# Substitutions in a minibinder against ATP synthase subunit delta

The target was ATP synthase subunit delta from Mesomycoplasma hyopneumoniae.

Target sequence: MYLYKKNYYGYAESLLDISISENNVEKYINDCFFILSIIQNNQVLILLFKSHFVGKQEKFNIIDKIFSAKIEKILVNFLKVIAKNNLFLHYKQILLKYIKLANSHLSQTWGEIETAFPISSVMTSSFESILSKKLGKKVHLRHKINSKLISGIRIIVDNQIFENSLFSELKLLKQNLKKHLITKNDL

Starting binder sequence: MKKLKKLAKEAIKNGEIDPELLEIIVDVLSKKLEKDLPDDLEDAKAMLEFHEILYAIAENNPDKVSPEIIKQIKKAIKKLRKRVKKLQ

The two are predicted to dock like this:
């Protein structure tokens, strides 16, 4: 099996060069996660952006209206390029590649924590601390709700998935999550 | 191909769209349809199916989606059904 160095991985490398030159790498990481979250929570956008039945200009207009005030302009242009070049199915792979390259540049790791229910920022920070000790580098997590998640918690860091087998600290956090759920019925 | 239709059906069931994003999509596509209807039968059918998905999502979110947006979707569906019939 060959590793694919296709044109779309070249986009991730170009995004890194630009974000370094702007001294803005962390903002681009956050923006990449924002794009991932928007599309993942609005999956009809995948149908729209990959389609042949919606014209290029309409796709660009929709991209502008959703993203232009919220992410770096270079990333808005990137989304338009992949929509134009029939590469939109690869959007996730390209953005995750950028995040990996950017994390390596900053000597840190950005990840995502999925939960079946809301959690506090304090709990998110607790997971970050546990993972930072386990991985030996600074971990930042974006929180996302996935109500269909059987395990209740899933953590994705460096394209690796952690759902269980985290040590006793994870068990403590699970206990704290149970306590949080019990209190939600108090009004 | 088949996975995309499955994803569309699951999006309808789960109501997975932000009402503000739905409004953006509907506004842009409605303005396009006022200027140009699809010339190709397969494109017209696909655009119709897409708007039927949007309508189903809007119906699953009645408290969050304005009646005006629902009316715009219905109007687009009527235009597209007529266009599909003409192209057949």
């Amino acid at each position: 099996m060959y590793l694919y160095k296709k044109n779309y991985y070249g986009y991730a490398e170009s995004l890194l060069d630009i974000s370094i030159s702007e001294n803005n790498v962390e903002k681009y990481i956050n923006d990449c996660f924002f794009i991932l979250s928007i599309i993942q929570n609005n999956q009809v956008l995948i149908l729209l952006f990959k389609s042949h039945f919606v014209g290029k200009q309409e796709k660009f207009n929709i991209i502008d209206k959703i993203f232009s005030a919220k992410i770096e302009k270079i990333l808005v242009n990137f989304l338009k390029v992949i929509a134009k070049n029939n590469l939109f199915l690869h959007y996730k792979q390209i953005l995750l590649k950028y995040i990996k390259l950017a994390n390596s540049h900053l000597s840190q790791t950005w990840g995502e924590i999925e939960t079946a229910f809301p959690i506090s920022s304090v709990m998110t920070s607790s997971f970050e601390s546990i993972l930072s000790k386990k991985l030996g580098k600074k971990v930042h997590l974006r929180h996302k709700i996935n109500s269909k998640l059987i395990s209740g918690i899933r953590i994705i860091v460096d394209n690796q998935i952690f759902e269980n087998s985290l040590f006793s600290e994870l068990k403590l956090l699970k206990q704290n999550l149970k306590k949080h759920l019990i209190t939600k019925n108090d009004l | 191909m088949k996975k995309l239709k499955k994803l569309a059906k699951e999006a309808i069931k789960n109501g997975e769209i932000d009402p503000e994003l739905l409004e953006i999509i509907v506004d842009v596509l409605s303005k396009k349809l006022e200027k140009d209807l699809p010339d190709d039968l397969e494109d017209a059918k696909a655009m119709l199916e897409f708007h039927e998905i949007l309508y189903a999502i809007a119906e699953n979110n009645p408290d969050k989606v304005s009646p005006e947006i629902i009316k715009q979707i219905k109007k687009a569906i009527k235009k597209l059904r007529k266009r599909v019939k003409k192209l057949q």

All structures and outcomes below are predictions from a structural model, and none was verified by measurement.

## Trial 1: N14Q

The predicted effect of N14Q on binding was neutral. Asn14, in the binder's first helix, had no steady target contact. The longer Gln hydrogen-bonded to the target backbone at Gln40, Asn41 and Gln43, perhaps only replacing bonds to water. The starting design remained the parent sequence.

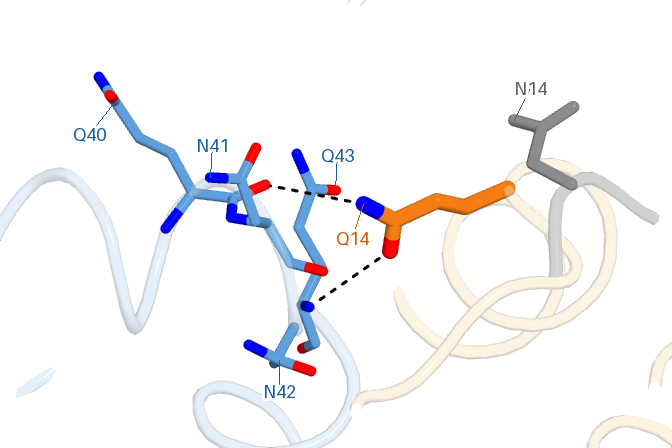
N14Q near target Gln40, Asn41, Asn42 and Gln43, with the old side chain gray (overlaid on the new pose), the new one orange and the target's residues blue. Here and below, any dashes link polar atoms that lie close in one sampled model; the text goes by what most predictions agree on, which may be fewer bonds.

## Trial 2: L4A and I24N

Together, L4A and I24N were predicted to be highly unfavorable for binding. In the binder's first helix, Ala4 lost leucine's contacts with target Leu47 and Lys50. In the second, polar Asn24 kept isoleucine's contact with target Lys65 but lost Ile62. Reduced hydrophobic packing was a likely cause, though neither substitution was tested alone. Both were discarded.

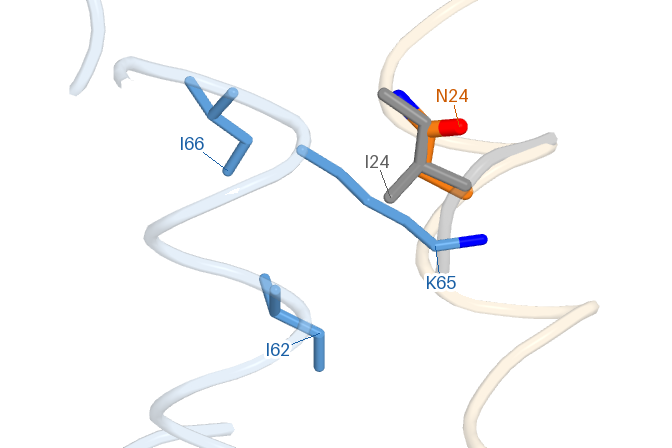
I24N beside target Ile62, Lys65 and Ile66.

## Trial 3: V28H

The V28H variant was modelled as a far worse binder than the parent sequence and was dropped. Val28, in the second helix, had nestled among target Glu58, Asn61, Ile62 and Lys65. With histidine, no reliable pose emerged, suggesting that this space could not accommodate a larger, polar ring.

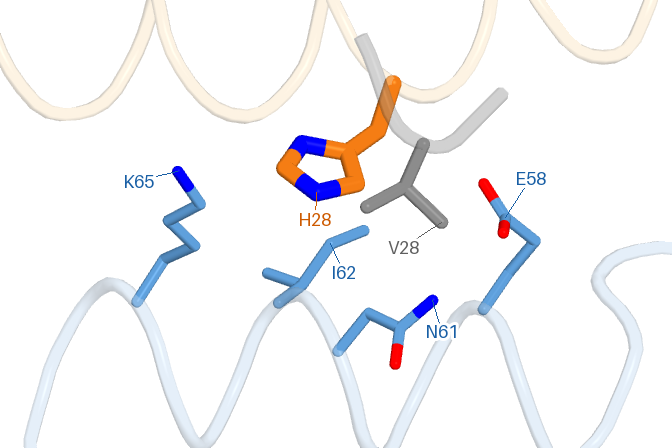
V28H with target Glu58, Asn61, Ile62 and Lys65.

## Trial 4: L29H

With L29H in place, predicted binding was much weaker, so Leu29 stayed. This second-helix leucine had rested against target Val54 and Glu58. The model could not place the variant confidently, possibly because histidine suited the nonpolar Val54 surface poorly.

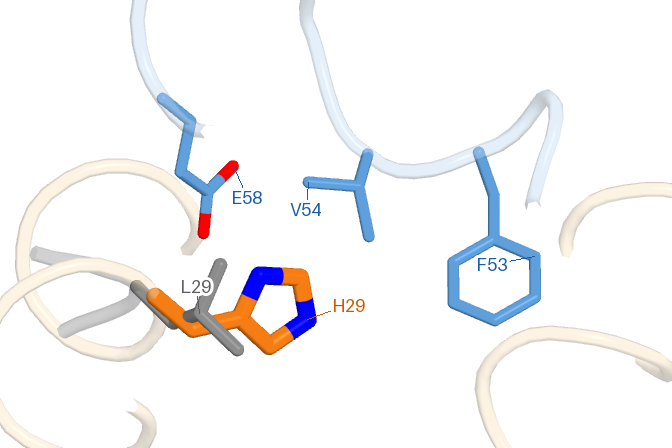
L29H with target Phe53, Val54 and Glu58.

## Trial 5: L21Q and F50S

Introducing L21Q and F50S lowered predicted binding, and neither was kept. Leu21, in the second helix, had touched target Asn42 and Ile66; Gln21 touched Ile38 and Ile66 and hydrogen-bonded to Asn42. Phe50, in the third helix, had covered target Val44, Leu47, Leu48 and Phe53, whereas Ser50 only grazed the first three. The pose also shifted. Losing the aromatic ring was a plausible cause, but its effect was not isolated.

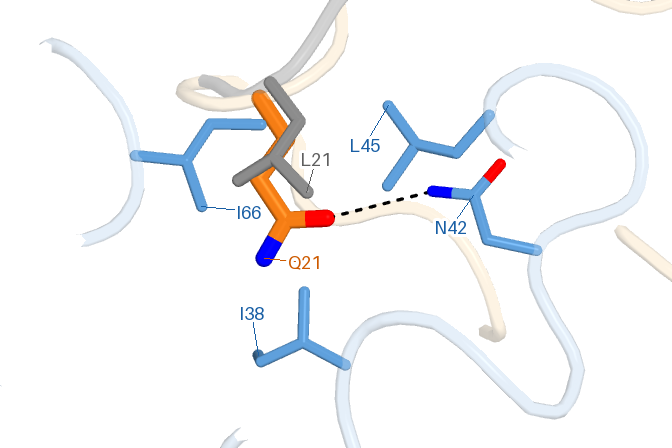
L21Q among target Ile38, Asn42, Leu45 and Ile66.

## Trial 6: A46G

The computed effect of A46G on binding was positive, and this variant became the parent sequence. Ala46, in the third helix, had pressed against target Phe53. Glycine scarcely touched that ring, while binder Ile53 gained contact with target Leu47. Although glycine usually destabilizes helices, removing the methyl group may have let this one settle better against the target.

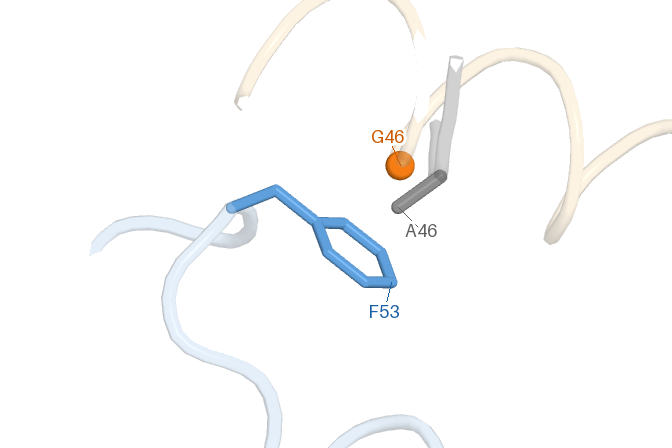
A46G next to target Phe53.

## Trial 7: D18L and V28W

The pair D18L and V28W was strongly unfavorable for predicted binding and was rejected. Binder Asp18, in a loop, had made a backbone hydrogen bond to target Asn42, and Val28 had fitted among target Glu58, Asn61, Ile62 and Lys65. The variant had no dependable pose. Crowding by tryptophan would agree with the V28H result, although D18L could also have contributed.

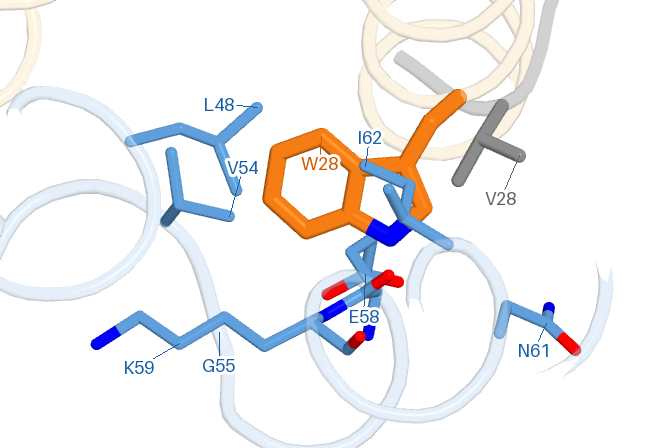
V28W laid onto the earlier design's pose, with target Leu48, Val54, Gly55, Glu58, Lys59, Asn61 and Ile62.

## Trial 8: A11V and L21I

The variant with A11V and L21I was predicted to bind better than the parent sequence and replaced it. Ala11, in the first helix, had no steady contact, but valine reached target Gln43, Val44 and Leu47. Ile21 kept leucine's contacts with target Asn42 and Ile66 and added Ile38 and Leu45. Both extended the hydrophobic packing, which probably helped, though their shares could not be separated.

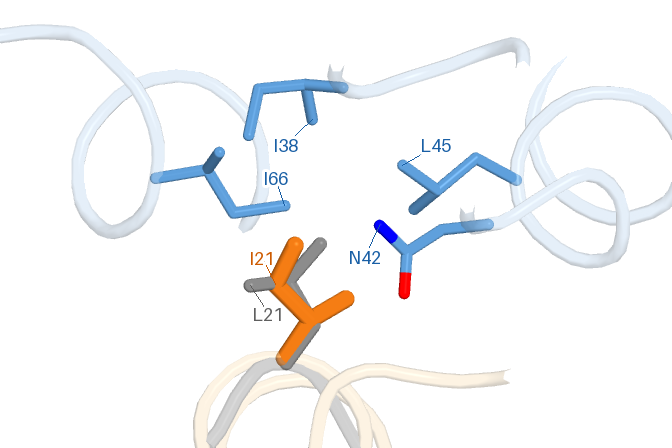
L21I among target Ile38, Asn42, Leu45 and Ile66.

## Trial 9: N14D and I21V

With N14D and I21V in place, the binder was expected to bind about as well as before. Asp14, like asparagine, made no lasting target contact. The shorter Val21 held target Asn42 and Leu45 but lost Ile38 and Ile66, apparently at little cost. The parent sequence stood.

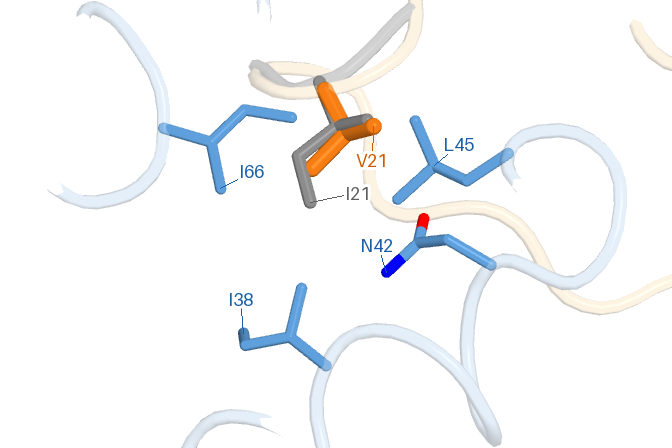
I21V with target Ile38, Asn42, Leu45 and Ile66.

## Trial 10: E16H

Introducing E16H left predicted binding essentially intact, and it was not adopted. Glu16, in the binder's loop, had only brushed target Asn41 and Asn42. Histidine hydrogen-bonded to the Asn41 backbone, but, as with N14Q, an extra polar contact in this region brought no evident gain.

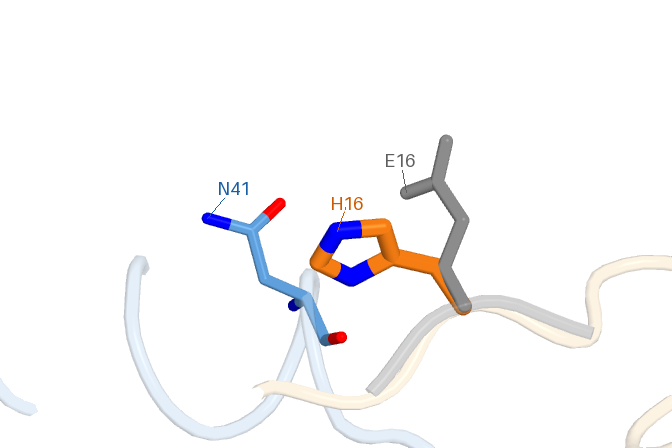
E16H beside target Asn41.

## Trial 11: D18L and G46I

The modelled effect of D18L with G46I on binding was sharply negative, and both were discarded. Leu18 preserved the backbone hydrogen bond to target Asn42 and also packed against that residue. Ile46 leaned on target Phe53, which glycine had hardly touched, while binder Asp43 lost contact with Phe53 and binder Met47 with target Val54. Bulk at position 46 may have propped the helix away, consistent with A46G, but D18L was never tested alone.

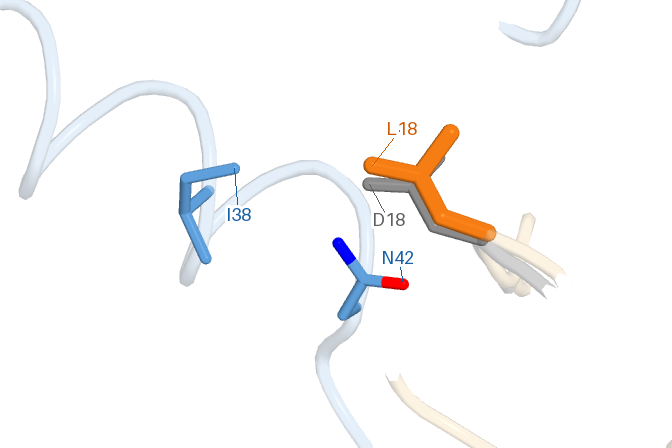
D18L with target Ile38 and Asn42, the old binder overlaid on the new pose.

## Trial 12: I21V

On its own, I21V was neutral for predicted binding, and Ile21 stayed. Valine again retained target Asn42 and Leu45 while giving up Ile38 and Ile66. This suggested that the smaller branched side chain sufficed, and that N14D had not masked a loss in trial 9.

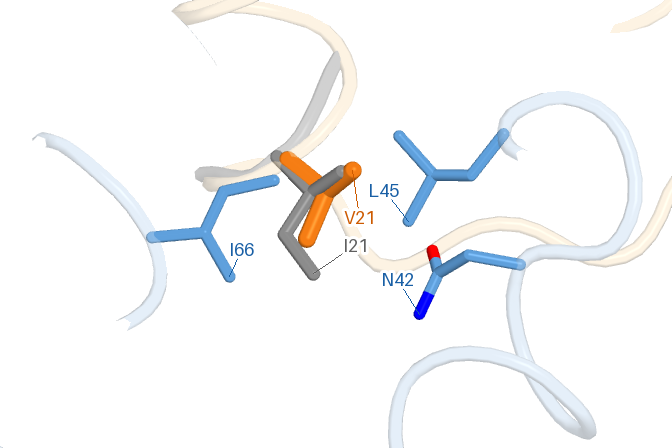
I21V with target Asn42, Leu45 and Ile66, the old binder overlaid on the new pose.

## Trial 13: L7Q and D43S

The variant with L7Q and D43S was modelled as roughly equal to the parent sequence, which was retained. Leu7, in the first helix, had touched target Ile46 and Leu47; glutamine kept Leu47 and hydrogen-bonded to Lys50. In the third helix, Ser43 largely gave up aspartate's contact with target Phe53. The changes may have been minor or may have offset each other.

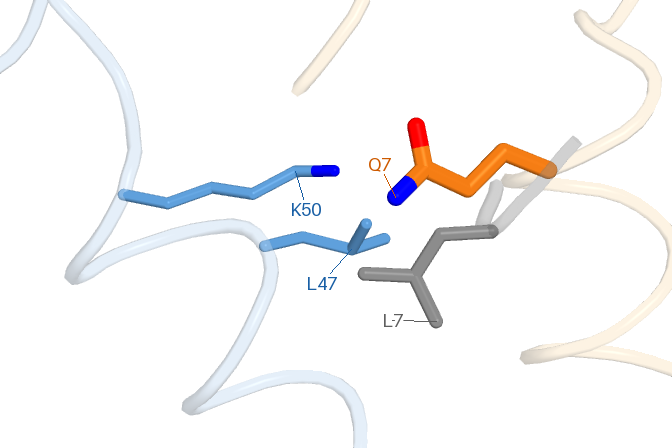
L7Q with target Leu47 and Lys50, the old binder overlaid on the new pose.

## Trial 14: L54M

With L54M in place, expected binding was about the same, so Leu54 stayed. Both leucine and methionine at this third-helix position only skimmed target Val44, so the exchange probably altered little at the interface.

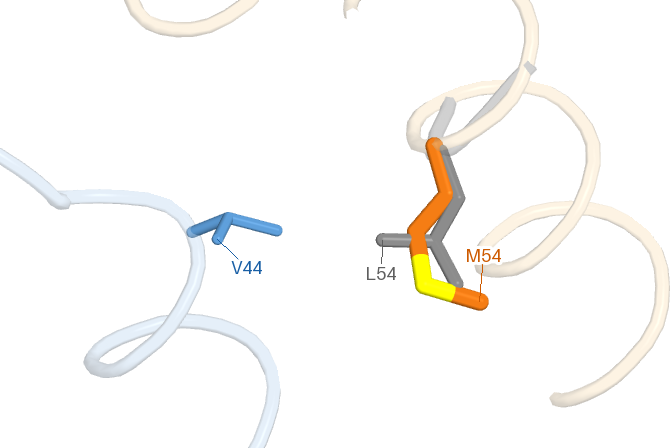
L54M near target Val44.

## Trial 15: K32R

Introducing K32R made little difference to predicted binding, and it was not carried forward. Lys32, in the second helix, had lain against target Glu58. Arginine added a salt bridge to it, while binder Ile24 lost contact with target Ile66. That loss, or competition from water, may have cancelled any benefit.

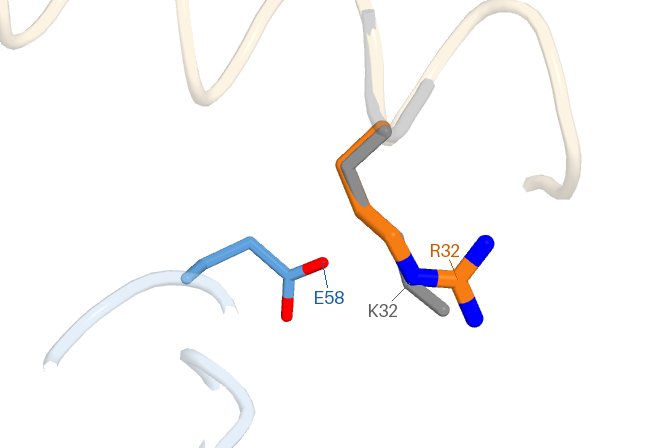
K32R beside target Glu58.

## Trial 16: E16K

The predicted effect of E16K on binding was neutral, leaving the parent sequence unchanged. Lysine rested against target Asn41, which glutamate had barely reached. Glutamate, histidine and lysine all performed alike, suggesting that charge mattered little at this loop position.

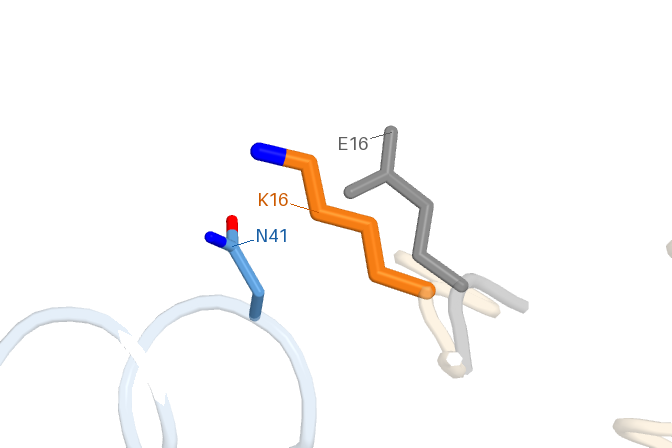
E16K beside target Asn41.

## The final design

The best design came from trial 8 and carried A11V, L21I and A46G. It had a confidently modelled interface and was predicted to bind far better than the starting design.

Final binder sequence: MKKLKKLAKEVIKNGEIDPEILEIIVDVLSKKLEKDLPDDLEDAKGMLEFHEILYAIAENNPDKVSPEIIKQIKKAIKKLRKRVKKLQ

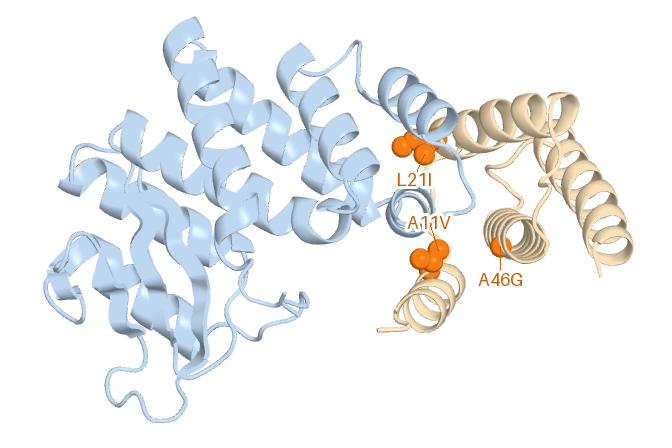
The whole final complex, with the target pale blue, the binder pale orange and side chains that differ from the start as orange spheres.

## What this target wants from a binder

The predictions favored close hydrophobic packing from all three binder helices. Binder Val11 and aromatic Phe50 covered target Val44 and Leu47, while Ile25 met target Leu45 and Leu48. Position 21 accepted either isoleucine or valine against target Asn42 and Leu45. Compact Val28 and aliphatic Leu29 suited the surface around target Val54, Glu58 and Ile62. Opposite target Phe53, glycine was preferred at binder position 46.

The predictions argued against histidine at binder positions 28 and 29. Paired substitutions also cautioned, less conclusively, against bulk at 28 or 46, replacing Asp18 with leucine, and trading Leu4, Ile24 or Phe50 for small or polar residues. Extra hydrogen bonds from positions 14 and 16, or a salt bridge from 32, offered no clear predicted gain, so the model favored fitting nonpolar side chains to the available space over adding polar contacts.